# Reading a nanobody interface on a TlpA family protein

The binder covers a patch where helices, strands and loops meet on a TlpA disulfide reductase family protein from Thermithiobacillus. This surface mixes arginines, glutamines and an aspartate with nonpolar side chains. Every structure and binding outcome described here is a computational prediction, and none comes from an assay.

Target sequence: MSDQAPKPAWWRPGRHWIPHWSTWLILLVAAYFWWRPLAWVSDPMTPAPAISAQLLDGRTFDLNQHRGQVVLINVWAPWCPPCRREMPAMAEYYQANQDRPFTILALADDEEAAVRDFVRKQGIPFPVGLTRQASGLAALGDISRIPTSFIIDKQGRVVHRITGPLHPGRLHSLIDPLL

Starting nanobody (VHH): QVQLVESGGGPVEAGGSLRLSCAASGRTLGTYDLAWFRQAPGKEREFLSVLYRSDGSTSIADSVKGRFTMSRDPAKITVYLQMNGLKPEDTAVYYCAAVPAGLFRLDNPYAEVADWGQGTQVTVSS

Computed backbone of the complex, before any changes:
Amino acid sequence: MSDQAPKPAWWRPGRHWIPHWSTWLILLVAAYFWWRPLAWVSDPMTPAPAISAQLLDGRTFDLNQHRGQVVLINVWAPWCPPCRREMPAMAEYYQANQDRPFTILALADDEEAAVRDFVRKQGIPFPVGLTRQASGLAALGDISRIPTSFIIDKQGRVVHRITGPLHPGRLHSLIDPLL
Amino acid sequence: QVQLVESGGGPVEAGGSLRLSCAASGRTLGTYDLAWFRQAPGKEREFLSVLYRSDGSTSIADSVKGRFTMSRDPAKITVYLQMNGLKPEDTAVYYCAAVPAGLFRLDNPYAEVADWGQGTQVTVSS
């Protein structure tokens, strides 16, 4: 005489879940995503190369004279849609941090007239120069894909390299700890 | 866009000093470099000095280097032109100008001026 007690689907799950290697994969993926922010910070810090650029106003920006400041070097162009999309966030961040040891060097890959026109129309508040009037950029590595950004700490070390647009959250997470 | 109000002009004797002020106002003040120009009667406007927004440094025209200095009040958006050793040839209307940040050109100082002040008269008597 069988007793038909309800058997909930879970009361035997032990035999089905013990060999589930997929649980370990989920945990590994979760750990990977949990640790990913640390991977950004763990890149080897290297001394920044000697970099100088002529700004649109004719003054020279010399990276070595910016020890004690965090410098965001941004390689962009007016014809680059993702570069244009990141500019408002960079402008807001720059203006919000004017009283902090922080600056931006934005180096554009275009003719001076086109870059001046973009800066005028968009109201770009941070220093702008041209890649063709800069020296030392090749020592930063491949900058053929734009936008590409480098974050230089107060000691003149490259602490981050970012290929692709900078969003407000990334600006805060990468730069705020260095100020 | 940027309103510029000059003050501090007036008569002064040769060899004297004056300090001009330019009060700037507007919602986008953080996006401008501020400059001083002057215009003597019957002459073109002459560039004197600029204060760069990015680092607060200044450039001074050679004609007045050593006599004129430019500074700002960090607590307010006011720039100053300190004029020492004034000569009769310094008699002019002095103007404050706003240039979009980073666009000022020493080789063509007028090219990017967006806004002018009303001017203040400086008269240097001998």

Numbering is sequential along each chain, without an antibody scheme. In the starting model, the binder's CDR2 loop gathers around target Arg59, while CDR3 reaches target Asp57 and the helix bearing Arg116, Val119 and Arg120. Each step makes one or more swaps in the parent sequence, meaning the best design so far.

## The target's arginines

The Y52R/D55H mutant should bind far less avidly than the parent sequence. Binder Tyr52 originally rests against target Asp57 and Arg59, and binder Asp55 forms a salt bridge with that arginine. The mutant cannot be placed reliably, but removing an acid and adding a positive charge beside Arg59 plausibly turns attraction into repulsion.

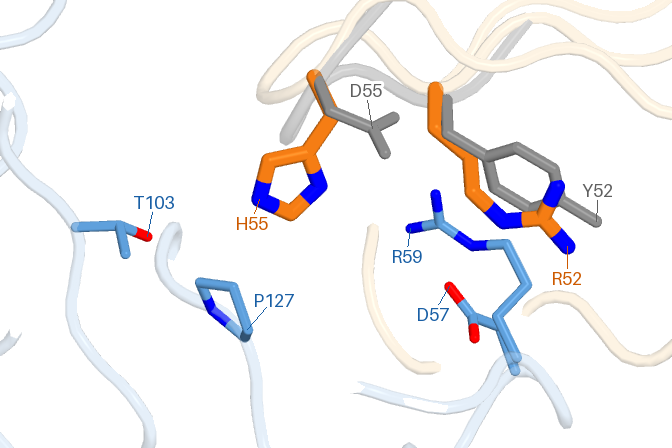
Y52R/D55H is overlaid on the earlier pose near target Asp57 and Arg59, with old side chains gray, new ones orange and target residues blue. Throughout, dashed lines are the polar contacts of just the one model drawn; the description keeps to bonds found in a majority of the models.

So here's the deal with Y52F/E112W: it is predicted to bind much worse, and no dependable pose emerges. Phe52 keeps the ring that lay against target Asp57 and Arg59, whereas Trp112 cannot replace binder Glu112's salt bridges to target Arg116 and Arg120. The lost charge is the likelier cause, though this step does not separate the swaps.

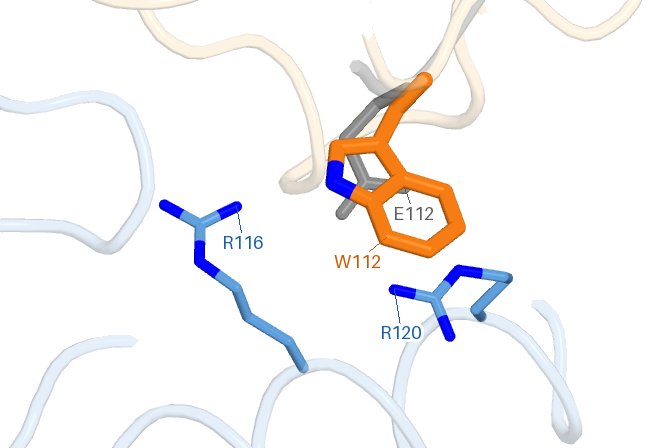
E112W is overlaid on the earlier pose beside target Arg116 and Arg120.

## Around target Gln95 and Asp57

Judged against the parent sequence, the G30Y/V99I variant's modelled hold is firmer. Binder Gly30 only grazes target Pro125, while Tyr30 lies against target Gln95. Binder position 99 makes no lasting target contact with either side chain. The gain could reflect new packing or an effect within the nanobody, and both swaps carry forward.

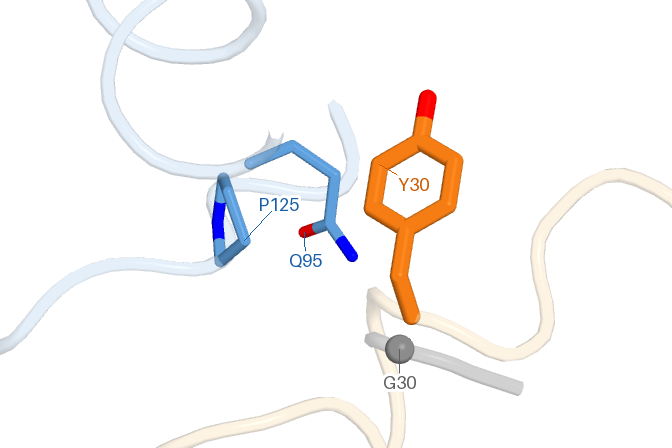
G30Y is shown with target Gln95 and Pro125.

In terms of predicted binding, Y30G/S54G/E112Y is a large setback, leaving the pose uncertain. It removes the ring against target Gln95, the serine that hydrogen-bonds to target Arg59 and touches Pro127, and the acid paired with target Arg116 and Arg120. Any of these losses could contribute.

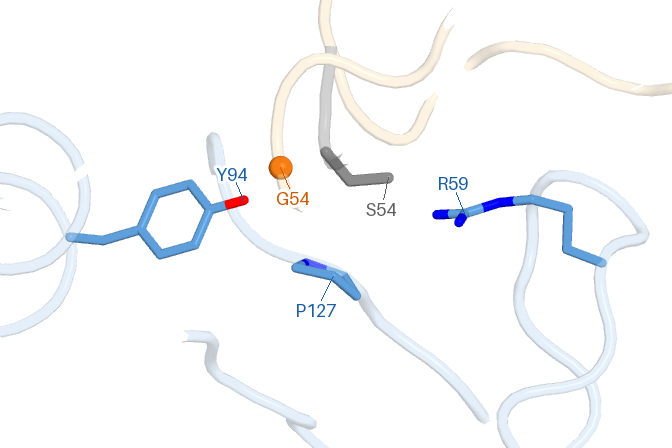
S54G is shown with target Arg59, Tyr94 and Pro127.

The L106P mutant should bind more avidly, and it becomes the parent sequence. Binder Leu106 has no persistent partner on the target, but Pro106 nestles against target Asp57. Because proline restricts its own backbone, it may also steady CDR3 in a suitable shape.

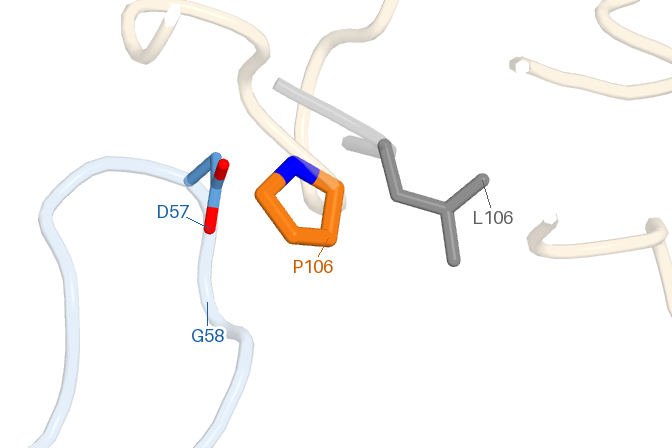
L106P is shown with target Asp57 and Gly58.

With Y30G/Y52F/A114Q, the prediction is better binding, and all three swaps are kept. Binder Gly30 now merely brushes target Gln95, Phe52 preserves the packing against target Asp57 and Arg59, and position 114 has no steady target contact before or after. These contacts do not explain the gain. They do suggest that Tyr30 and the Tyr52 hydroxyl are dispensable.

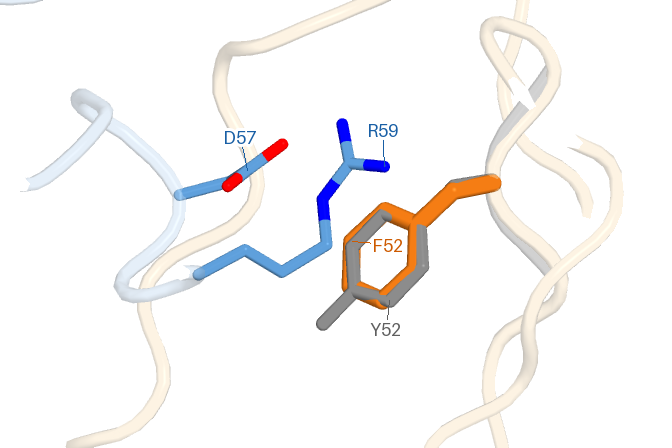
Y52F is shown with target Asp57 and Arg59.

## CDR3 and the target's arginine-bearing helix

The P106Y/E112R variant's computed grip is far looser than the parent sequence's, with no trustworthy pose. It gives up the proline against target Asp57 and puts a positive charge where binder Glu112 paired with target Arg116 and Arg120. Every variant so far that removes this acid has fared badly, though always alongside other swaps.

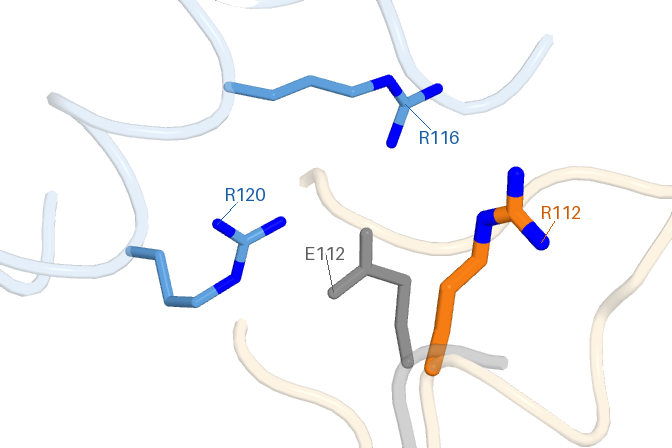
E112R is overlaid on the earlier pose beside target Arg116 and Arg120.

For predicted binding, L103I/R105Q is a long way backward. Binder Ile103 keeps the backbone hydrogen bond to target Arg116 and still meets Val119 and Arg120, but loses leucine's packing against Arg116. Binder Gln105 still touches Arg116 and removes a positive charge near the target's arginines. That relief looks helpful on paper, so side-chain shape at either position may matter more.

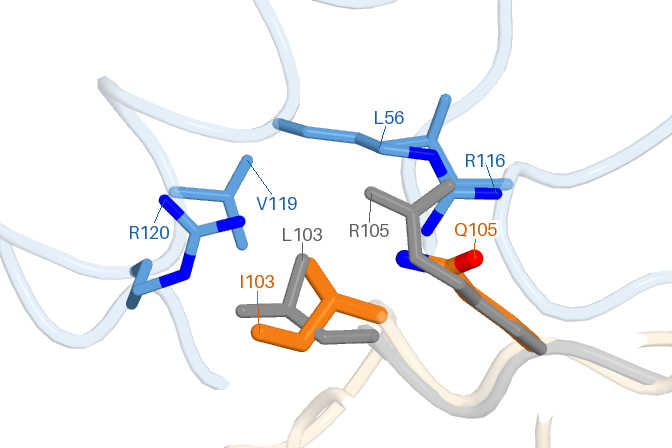
L103I/R105Q is shown with target Arg116, Val119 and Arg120.

The L103F mutant should bind far less avidly than the parent sequence. Binder Leu103 fits against target Arg116, Val119 and Arg120, whereas the mutant finds no convincing placement. A rigid aromatic ring is probably too bulky here, so being hydrophobic seems insufficient.

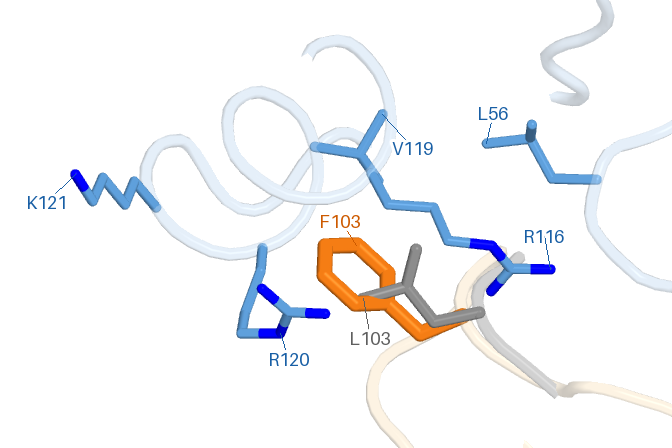
L103F is overlaid on the earlier pose among target Leu56, Arg116, Val119 and Arg120.

Here's the deal with R105Y: it is expected to bind much worse. Like binder Arg105, the tyrosine leans on target Arg116, and it removes the like-charge pairing. However, binder Leu103 loses its own packing against Arg116. Both Arg105 replacements coincide with that loss at position 103, suggesting that the arginine helps organize this corner.

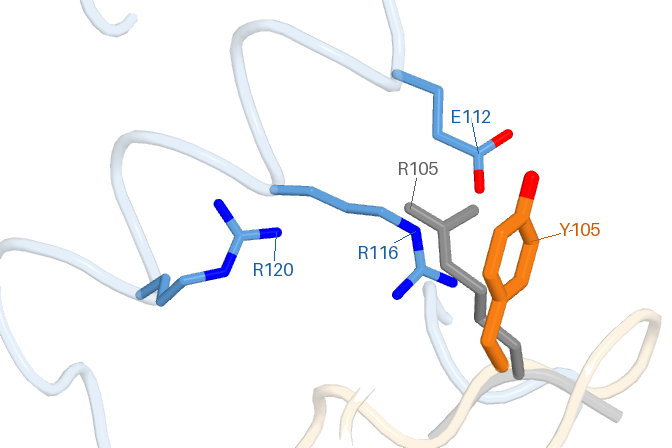
R105Y is shown with the target's Glu112, Arg116 and Arg120.

## The target backbone around Pro125

Compared with the parent sequence, R53I/G102N has a firmer predicted hold, and both swaps carry forward. Binder Ile53 gives up arginine's hydrogen bond to target Gln98 and hardly reaches it. Binder Gly102 by now only skims target Leu56 and Asp57, whereas Asn102 hydrogen-bonds to the backbone of target Ile124, Phe126 and Val128 and sits against Pro127 and Val128. An amide both donates and accepts hydrogen bonds, which suits exposed backbone. This is a plausible source of the gain, although neither swap is tested alone.

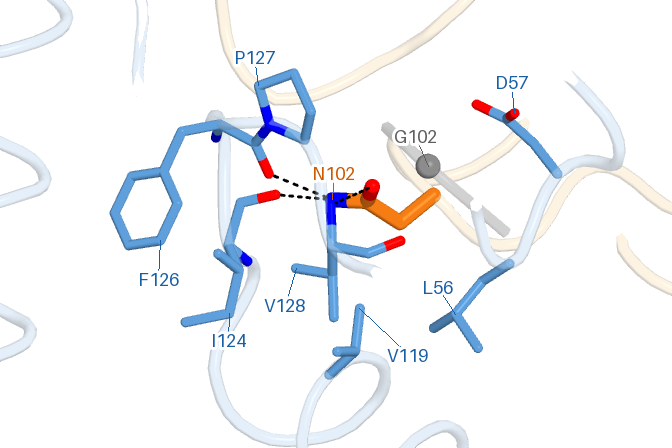
G102N is shown with target Ile124, Phe126, Pro127 and Val128.

In terms of modelled binding, T31G is neither a gain nor a loss, so the parent sequence stays. Binder Thr31 lightly touches target Gln95, Gly123 and Pro125, and glycine still grazes Gln95 and Pro125. There is apparently little here to lose.

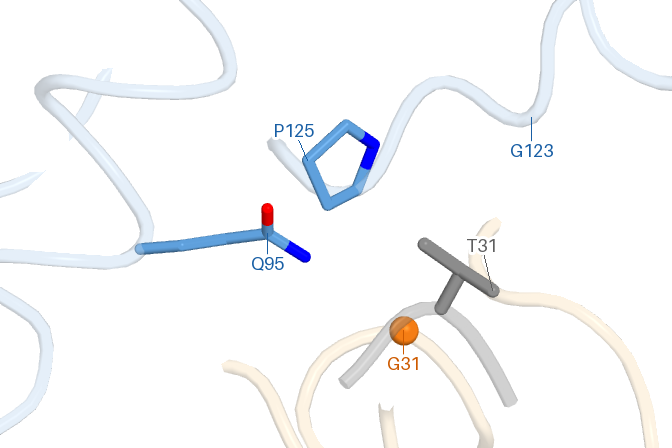
T31G is shown with target Gln95, Gly123 and Pro125.

The T31S/E112D mutant should bind about as well as the parent sequence, and it is not adopted. Binder Ser31 gains a hydrogen bond to target Gln95, and Asp112 retains the salt bridge to target Arg120. Other gains, including a hydrogen bond from binder Gly30's backbone to target Gln98, may be offset as binder Asn102 and Leu103 lose packing against target Pro127 and Arg116, respectively. A shorter acid appears acceptable at position 112.

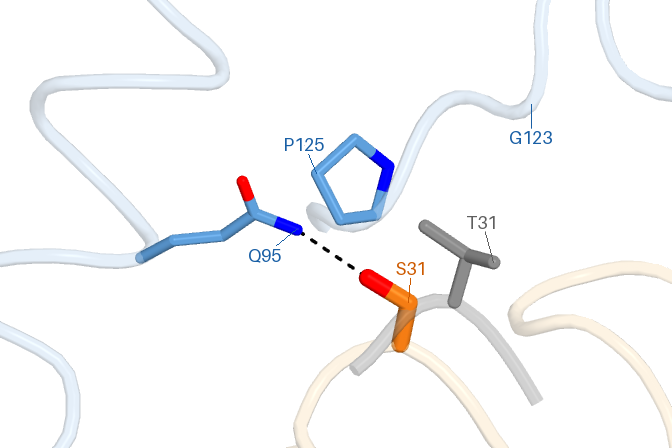
T31S is shown with target Gln95, Gly123 and Pro125.

## The binder's contacts near target Asp57 and Arg59

For T31R/F104G, the forecast is much worse binding. Binder Arg31 lies along target Gln95 and hydrogen-bonds to it and to the backbone of target Gly123. Meanwhile, Gly104 leaves only glancing contacts where binder Phe104 pressed against target Asp57. Losing the ring and loosening CDR3 may outweigh the added hydrogen bonds.

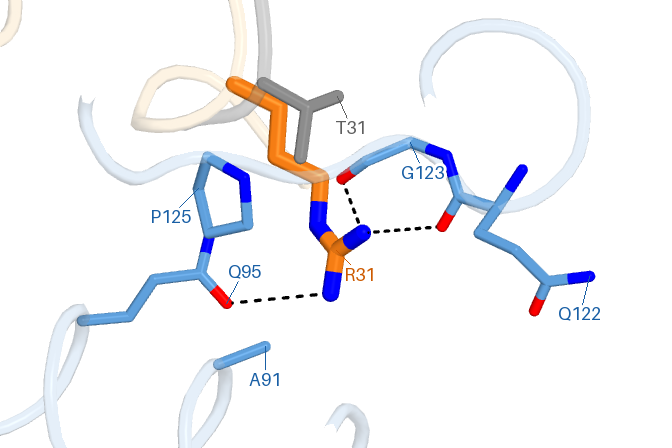
T31R is shown with target Gln95, Gly123 and Pro125.

Judged against the parent sequence, the F52Y/F104W/P106N variant's predicted hold is looser. Binder Tyr52 still meets target Asp57 and Arg59, but Trp104 scarcely touches the target and Asn106 makes no stable contact. Thinner packing around Asp57, previously covered by binder Phe104 and Pro106, is a reasonable explanation.

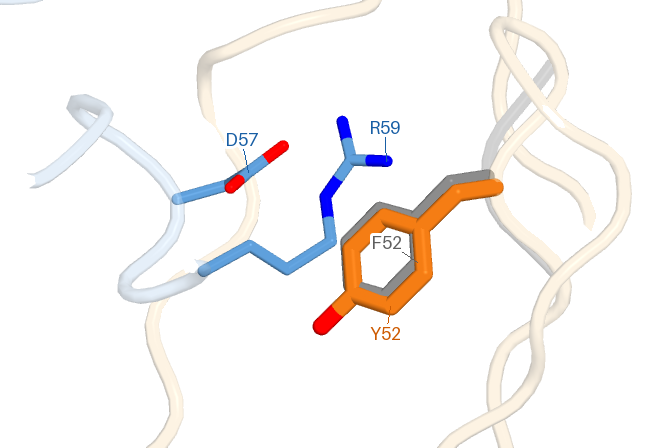
F52Y is shown with target Asp57 and Arg59.

In terms of computed binding, S54P is a move backward. Binder Ser54 hydrogen-bonds to target Arg59, makes a backbone hydrogen bond to target Tyr94 and rests on Pro127, while Pro54 only brushes Tyr94. Proline has neither a hydroxyl nor a backbone NH, which probably makes it a poor match for this polar site.

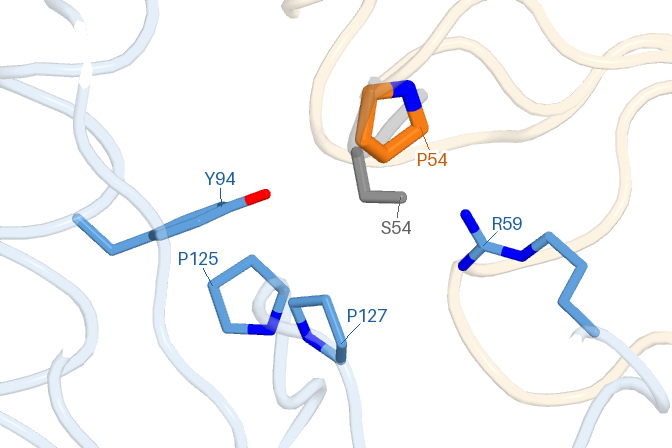
S54P is shown with target Arg59, Tyr94 and Pro127.

## The interface as a whole

The best design is the one produced by the R53I/G102N step, and it differs from the start by Y52F/R53I/V99I/G102N/L106P/A114Q. It is predicted to bind far better than the starting nanobody, and its interface is modelled with confidence.

Final sequence: QVQLVESGGGPVEAGGSLRLSCAASGRTLGTYDLAWFRQAPGKEREFLSVLFISDGSTSIADSVKGRFTMSRDPAKITVYLQMNGLKPEDTAVYYCAAIPANLFRPDNPYAEVQDWGQGTQVTVSS

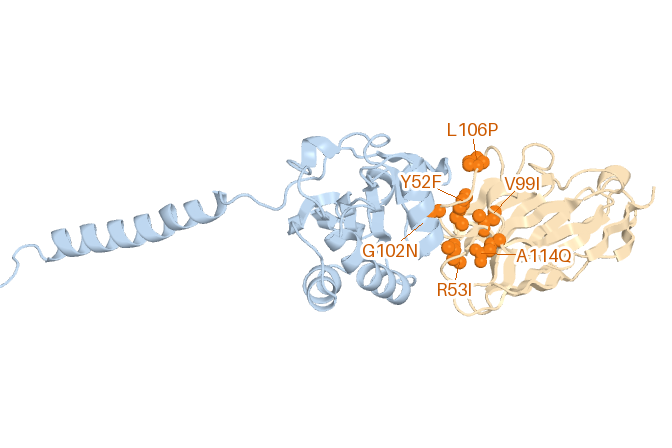
The final complex shows the target in pale blue and the binder in pale orange, with side chains that differ from the start as orange spheres.

Around target Asp57 and Arg59, the predictions favor a binder with an aromatic ring at 52, a small hydrogen-bonding serine at 54, an acid at 55, and packing from Phe104 and Pro106. Against the target backbone from Ile124 to Val128, they favor the amide of binder Asn102. Along the target helix, they favor binder Leu103, Arg105 despite its charge, and an acid at 112. Single swaps support the choices at 54, 103, 105 and 106, while the others rest on contacts and combined swaps.

The predictions argue against removing the binder's acids that face target arginines, putting aromatic rings at 103 or 105, stripping the ring from 104, or placing proline at 54. Binder position 31 tolerates small residues, but extra hydrogen bonds there bring no evident benefit.